Nanobody design against the acetyltransferase NatE

The target is N-terminal methionine N(alpha)-acetyltransferase NatE from Bdelloidea: MIEISYNLNYQLSHLENLLLPLFRKHYDNDSLRVTIESANYIWCAYENHQCVGCALMTDIGSYDGLYIILFGVSESLQRRGLGTRLLKKIIKWSRKNKHRFIYLHTEYDNESAIKLYEKAGFQKQFDHPDYMKELPQFDYNVLPMLLLIK

The starting nanobody, numbered sequentially along its chain, is: QVQLQESGGGLVQTGGSLRLSCKASGRTSSLYLTAWSRQAPGKQREFVASITRTIPIPYYSGSVKGRFTVSRDNAKETVYLQMNDLKPEDSAVYYCAAQTSFFFRFGESDFDYWGRGTQVTVSS

The two are predicted to dock like this:
């Protein structure tokens, strides 16, 4: 049974066990811990007392936006639509909290993540030029994606 | 080709507040992340807080979360550290540092540029 909760009922070690293997290219143990502890919102999916899906998110202060810092699902459960379910719940919650948009970055070669986000209604930021001036671009080869909350 | 200069350090009593500034000059458009670190005498340097440039996402060590706030002013190329509810263990030289790489690593060797530091002293 997979239960989804936010900002409560998470254990740091459970998040580290899920996220570090998924993001070790860019994170070490210390920086991942700092990132988890710095998130404004932490959404977890649990199965058998193990965190099998997680979203770390923060407010984009002066823009009323939500930024997804990290989004990860256990590879053993990816075929069961957990990422879609978690993302849909985040979008619904974000709408209720009157965010104007949800923003994230992903690598250009992460095809599965790009497809997931596009299916959920995210668009590549370059298709929304009105928001490019508000959201500074990185100098790196990463893909900014944006979902407008209506 | 980036220079970082801290300012705003000083002496303050326990429970007090200080605001540090880190002004960047030179090729600042290449900066990805700016961080505050601190080092007390006889101790290793430790991460305090950081903020990304493109989307200002703050990150905090557990020891300062809830008391310190990092922010940035892009027009002034300045990153700030607002320190509230200061404690004697916050006494240290505070350093500003910056990365040009897209990696979320906060070790000393992960920063390309360093300031000279500013002293913060919290009296009992």
């Amino acid at each position: 049974m997979i239960e989804i909760s936010y900002n409560l009922n998470y254990q740091l070690s459970h998040l580290e066990n899920l996220l570090l293997p998924l993001f070790r290219k860019h994170y070490d143990n210390d920086s991942l811990r700092v990132t988890i502890e710095s998130a404004n919102y932490i959404w977890c999916a649990y199965e058998n007392h193990q965190c099998v899906g997680c979203a770390l998110m923060t407010d984009i202060g002066s823009y009323d936006g939500l930024y997804i810092i990290l989004f990860g699902v256990s590879e053993s459960l990816q075929r069961r639509g957990l990422g879609t379910r978690l993302l849909k719940k985040i979008i619904k919650w974000s709408r209720k909290n009157k965010h104007r948009f949800i923003y994230l970055h992903t690598e250009y070669d992460n095809e599965s993540a790009i497809k997931l986000y596009e299916k959920a209604g995210f668009q590549k930021q370059f298709d929304h030029p009105d928001y490019m001036k508000e959201l500074p671009q990185f100098d790196y080869n990463v893909l900014p994606m944006l979902l407008l909350i209506k | 080709q980036v220079q970082l200069q801290e300012s705003g350090g000083g002496l303050v009593q326990t429970g007090g507040s200080l605001r540090l500034s880190c002004k960047a000059s030179g090729r600042t458009s290449s900066l990805y992340l700016t961080a505050w670190s601190r080092q007390a005498p006889g101790k290793q340097r430790e991460f305090v807080a950081s903020i990304t440039r493109t989307i200002p996402i703050p990150y905090y060590s557990g020891s300062v979360k809830g008391r310190f706030t990092v922010s940035r002013d892009n027009a002034k190329e300045t990153v700030y550290l607002q320190m509230n509810d200061l404690k004697p263990e916050d006494s240290a030289v505070y350093y500003c540092a910056a990365q040009t790489s897209f990696f979320f690593r906060f070790g000393e060797s992960d920063f390309d540029y360093w300031g000279r530091g500013t002293q913060v002293t919290v009296s009992s």

Every structure and binding outcome here comes from computation rather than experiment.

The first candidate, S29F+T54H, is a large step backward in predicted binding from the starting design, which serves as the parent sequence. In the parent, Ser29 of CDR1 only grazes target Asp139, while Thr54 of CDR2 rests on target Pro136, Gln137 and Phe138. Both changes add bulky rings, and the variant has no reliable pose to show which is responsible.

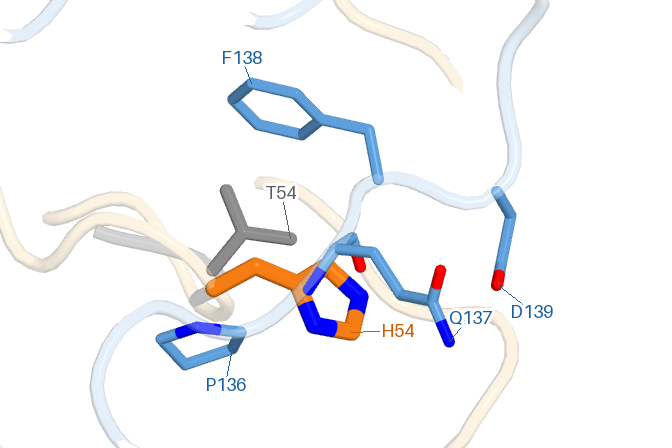
T54H laid onto the parent's pose near target Pro136, Gln137 and Phe138, with the old side chain gray, the new one orange and target residues blue. These views use one predicted model apiece and draw its polar contacts as dashes; the text follows the consensus of the predictions, so the two can differ.

Per the model, Y32I+P58H probably lowers affinity sharply. The parent's Tyr32, in CDR1, lies against target Tyr140, and Pro58, in CDR2, brushes target Ser38. The variant cannot be placed with confidence. Losing either the aromatic contact or the proline's backbone rigidity could be the cause.

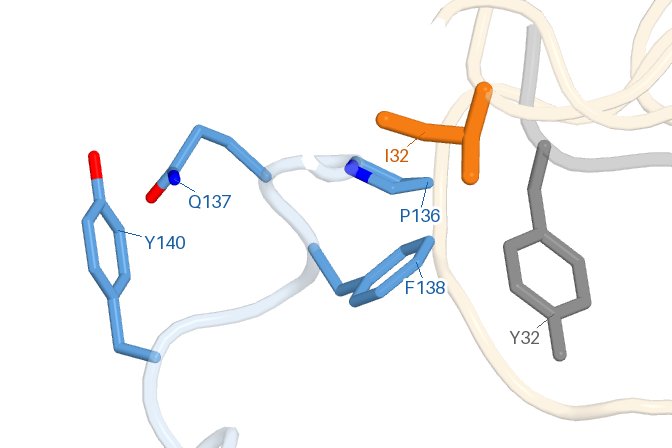
Y32I beside target Pro136, Gln137, Phe138 and Tyr140.

Relative to the parent, I55L+R105K is predicted to make a better binder. In CDR2, Leu55 keeps the isoleucine's contacts with target Ile60 and Tyr103 and adds Tyr67, so its shape may suit this hydrophobic strand surface better. In CDR3, Arg105 lies against target Asp28, whereas Lys105 settles on target His26 and Tyr27. The credit cannot be divided, and both changes enter the parent sequence.

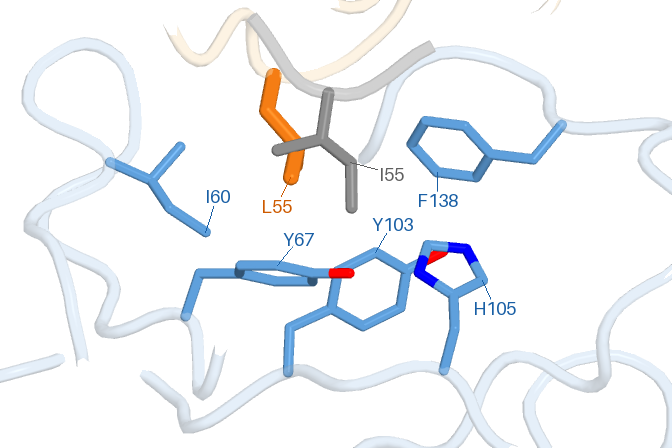
I55L among target Ile60, Tyr67 and Tyr103.

Once S29F is made alone, the modelled interaction is severely undermined, leaving no credible pose. Ser29 has no steady target contact in this parent, so the contacts offer no explanation, though a large ring might distort CDR1. This change could account for the first candidate's result without any contribution from T54H.

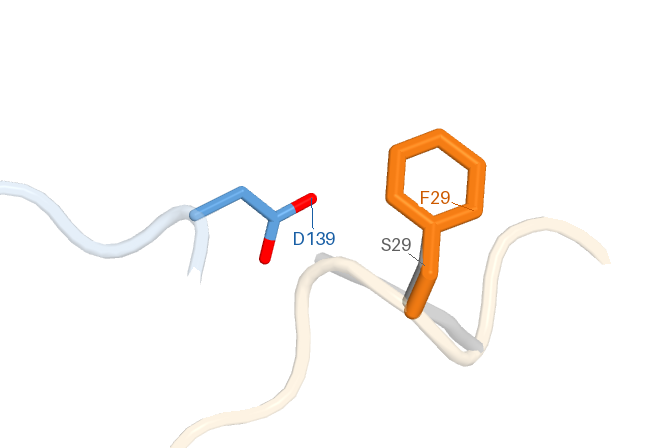
S29F laid onto the parent's pose near target Asp139.

Predicted binding after L31Y+Y59F is reduced. Binder position 31 makes no lasting contact as either residue. In CDR2, Tyr59 sits on the target helix at Thr35 and Ser38, while Phe59 keeps Ser38 but trades Thr35 for Ile69. Nearby, binder Ile57 loses target Thr58. The tyrosine hydroxyl may help hold the ring against this polar helix surface, although L31Y could also contribute.

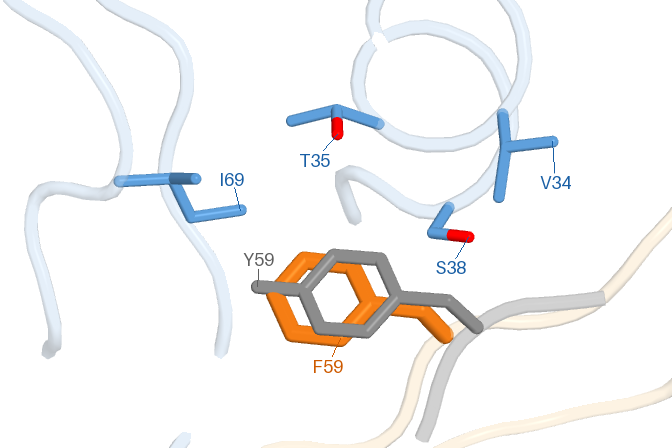
Y59F near target Val34, Thr35, Ser38 and Ile69.

Versus the parent, the F102Q+F106G variant is predicted to be much the weaker binder. In the parent's CDR3, Phe102 makes a backbone hydrogen bond to target His26, and Phe106 covers target Ser31 and Val34. No dependable pose emerges for the variant. Replacing two rings with a polar side chain and a flexible glycine plausibly strips away packing surface and loosens the loop.

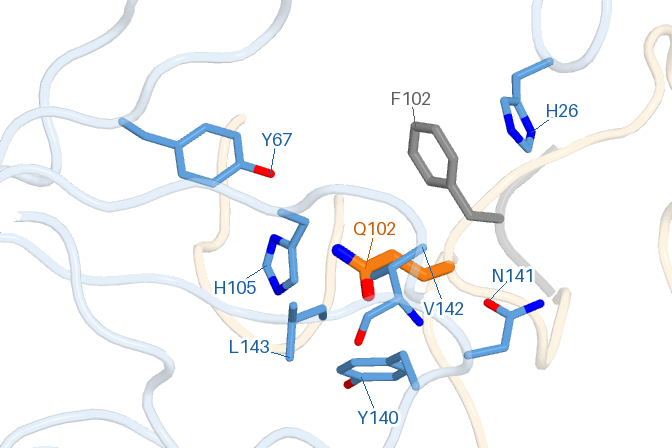
F102Q laid onto the parent's pose near target His26, His105, Tyr140 and Val142.

In terms of predicted binding, L55V+F102H is a step backward. Val55 touches the same target residues as leucine, Ile60, Tyr67 and Tyr103, although its shorter side chain may fill the space less well. His102 lies against target Tyr140 and lacks the backbone hydrogen bond to His26 that Phe102 makes. Either change could explain the decline.

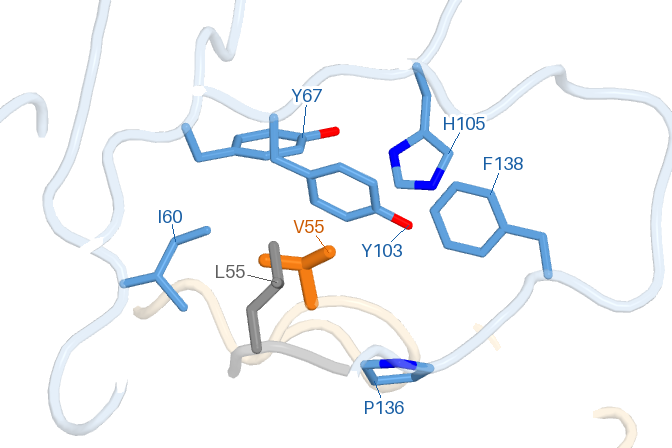
L55V among target Ile60, Tyr67 and Tyr103.

The model suggests that S29F+L31F greatly lowers affinity. Neither CDR1 residue is in steady contact with the target in the parent, and the variant finds no convincing pose. Since S29F does the same alone, this says little about L31F.

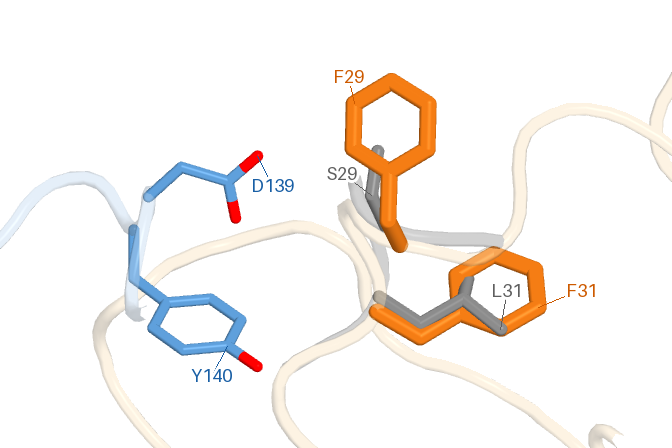
S29F+L31F laid onto the parent's pose near target Asp139 and Tyr140.

S29A+R53K is expected to make the nanobody a far poorer binder than the parent. Neither position holds a steady contact before or after, yet the pose shifts. Binder Ile57 leaves target Thr58, and binder Phe104 loses its backbone-to-backbone hydrogen bond with target His26. The effect appears indirect, perhaps because Ser29 or CDR2's Arg53 helps shape the binding loops.

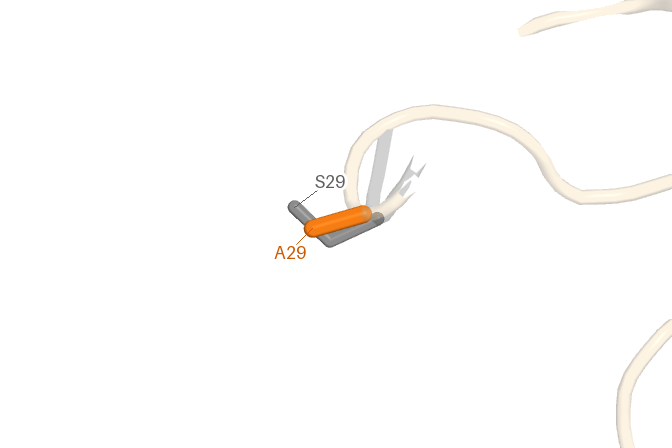
S29A with the parent laid onto the new pose, where no target residue is close enough to be drawn.

With T54H+F106L in place, the modelled interaction is strengthened. Binder position 54 moves from target Phe138 to Pro136. Leu106 gives up the phenylalanine's contact with target Val34, keeps Ser31, and adds Asp30 and a backbone hydrogen bond to Asp28. Elsewhere, binder Phe102 gains target His105, and binder Lys105 forms a hydrogen bond to the backbone of target Lys25. The smaller leucine may let CDR3 sit closer, though His54 may share the credit. Both changes are carried into the parent sequence.

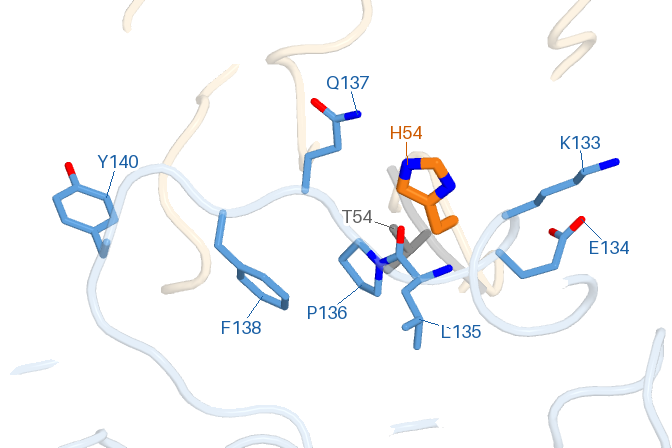
T54H beside target Pro136, Gln137 and Phe138.

Computed binding after P58Y+F102V is greatly reduced. Binder position 58 only skims target Ser38 as either residue. Phe102 nestles against target His105, Phe138 and Val142, whereas Val102 makes just glancing contact with Asp139 and Val142. The pose shifts, separating binder Tyr59 from target Ser38 and binder Phe104 from target Val34. Valine is probably too short for this site, but losing the proline may matter too.

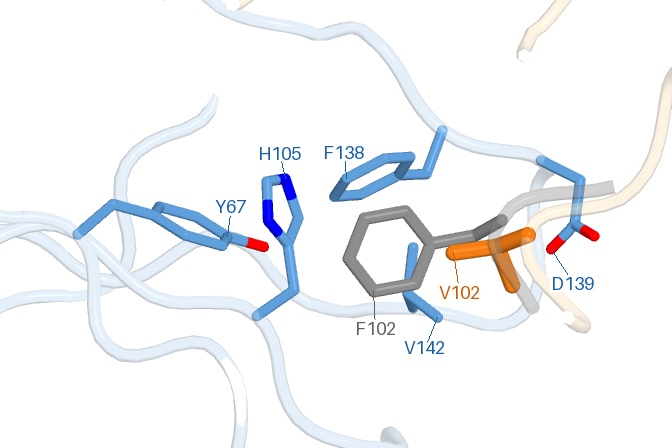
F102V near target His105, Phe138, Asp139 and Val142.

Against the parent, the S101W+F104V variant is probably a much weaker binder, and the model cannot place it reliably. Ser101 in CDR3 has no steady contact to lose. Its loop neighbor Phe104 packs against target Tyr27, Ser31 and Val34, and its backbone makes hydrogen bonds with Ser31 and the backbone of His26. Valine may leave that site underfilled, or the added tryptophan may crowd the loop.

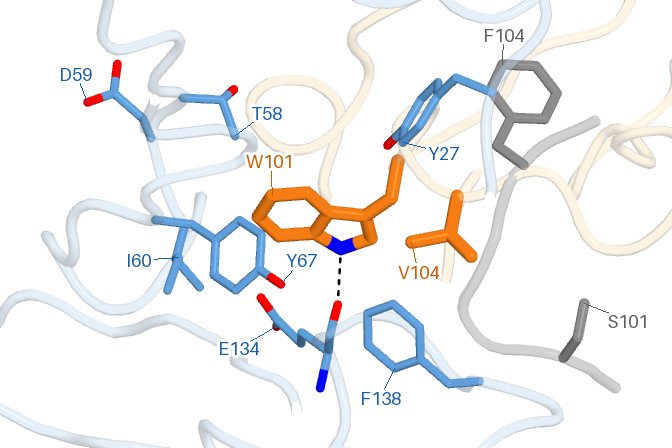
S101W+F104V with target Tyr27, Thr58, Ile60, Tyr67 and Phe138.

For predicted binding, F103W is an improvement over the parent. Phe103 in CDR3 touches only target His26. Trp103 keeps that contact, adds a hydrogen bond to the same residue, and reaches target Tyr27 and Val142. The indole offers a broader surface and a hydrogen-bond donor, which likely lets it bridge two target loops. This single change joins the parent sequence.

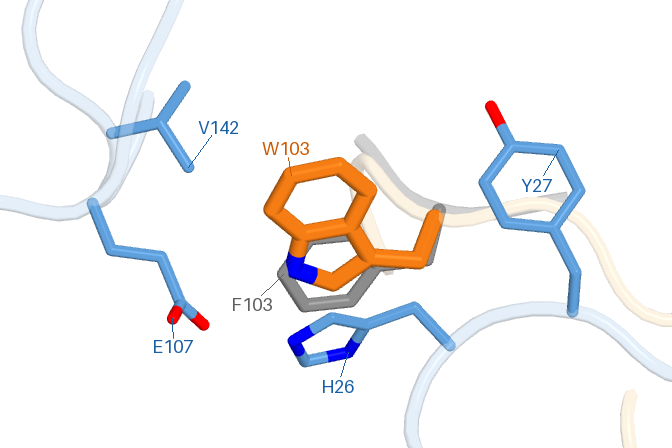
F103W among target His26, Tyr27, Glu107 and Val142.

According to the model, S29F+F104G probably cuts affinity drastically. Ser29 still has no steady contact, while glycine removes the ring that binder Phe104 sets against target Tyr27, Ser31 and Val34. No trustworthy pose results, but S29F's earlier behavior means this pair cannot reveal the cost of F104G.

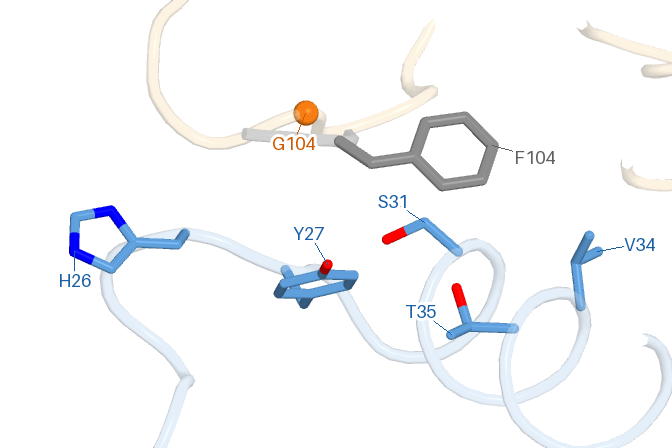
F104G laid onto the parent's pose near target His26, Tyr27, Ser31 and Val34.

F104G alone is predicted to make a far poorer binder than the parent, again without a reliable pose. Glycine could in principle keep the backbone hydrogen bonds to target His26 and Ser31, so the side chain itself appears necessary. It probably both fills the space by target Tyr27 and Val34 and holds the backbone in position.

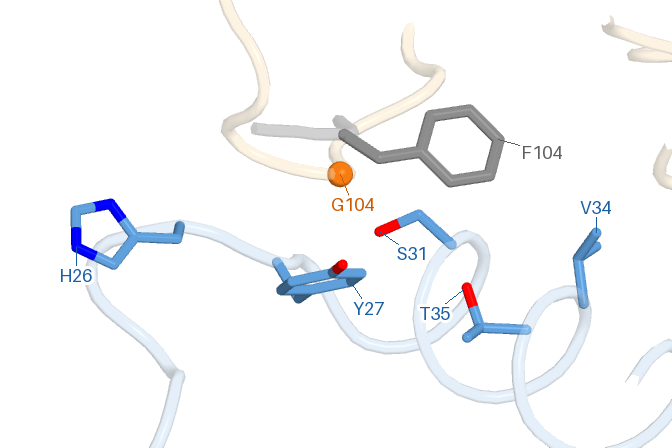
F104G on its own, laid onto the parent's pose beside target His26, Tyr27, Ser31 and Val34.

Once K105R+L106F restores the starting residues at these positions, the predicted interaction is badly undermined. Arg105 still lies on target His26 and Tyr27, but its hydrogen bond goes to the backbone of Arg24 instead of Lys25. Phe106 keeps all of the leucine's contacts and adds target Val34, while binder Trp103 loses target Val142. The larger pair may pull the tryptophan out of place, although such modest contact differences do not fully explain the drop.

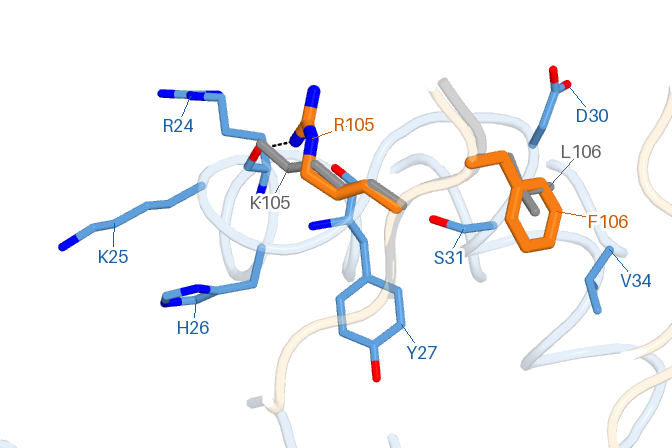
K105R+L106F near target Arg24, Lys25, His26, Tyr27, Ser31 and Val34.

The best design carries T54H+I55L+F103W+R105K+F106L. It has a confidently modelled interface and is predicted to bind far better than the starting nanobody.

Its sequence is: QVQLQESGGGLVQTGGSLRLSCKASGRTSSLYLTAWSRQAPGKQREFVASITRHLPIPYYSGSVKGRFTVSRDNAKETVYLQMNDLKPEDSAVYYCAAQTSFWFKLGESDFDYWGRGTQVTVSS

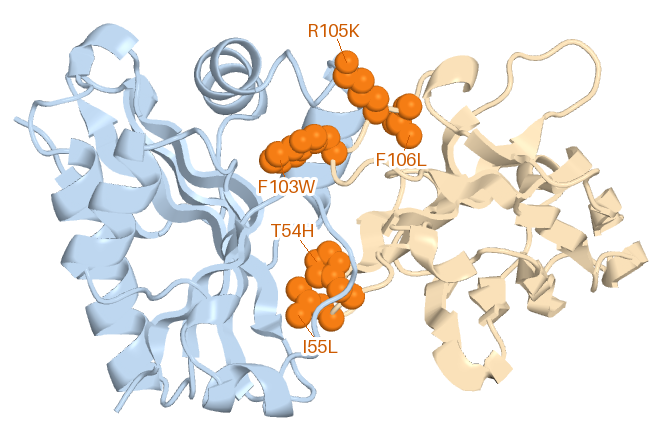
The whole final complex, with the target pale blue, the binder pale orange and side chains that differ from the start shown as orange spheres.

The predictions favor a binder whose CDR3 grips the target from Lys25 to Val34 with hydrophobic side chains and hydrogen bonds, many involving backbone atoms. The best-supported choices are Phe104, against target Tyr27, Ser31 and Val34, and Trp103, spanning target His26 and Val142. Phe102 on target His105 and Val142, Lys105 reaching the target Lys25 backbone, and Leu106 on target Asp30 and Ser31 are also favored, though these were tested only in pairs.

In CDR2, the models favor hydrophobic Leu55 and Ile57 on the target strands around Tyr67, Tyr59 along the helix, and His54, which joins Arg53 on target Phe138 in the best design. Binder Tyr32 adds packing and backbone-directed hydrogen bonds at target Asp139 and Tyr140. Framework residues Phe47, Tyr60 and Lys65 meet target Val34, Ser38 and Glu37, respectively.

The predictions argue most directly against phenylalanine at binder position 29 and glycine at 104. Paired changes also caution against smaller or more polar residues at 102, replacing Pro58, and returning to Arg105 with Phe106. Binder Asp110 remains close to the like-charged target Asp28, a possible repulsion that no candidate tests.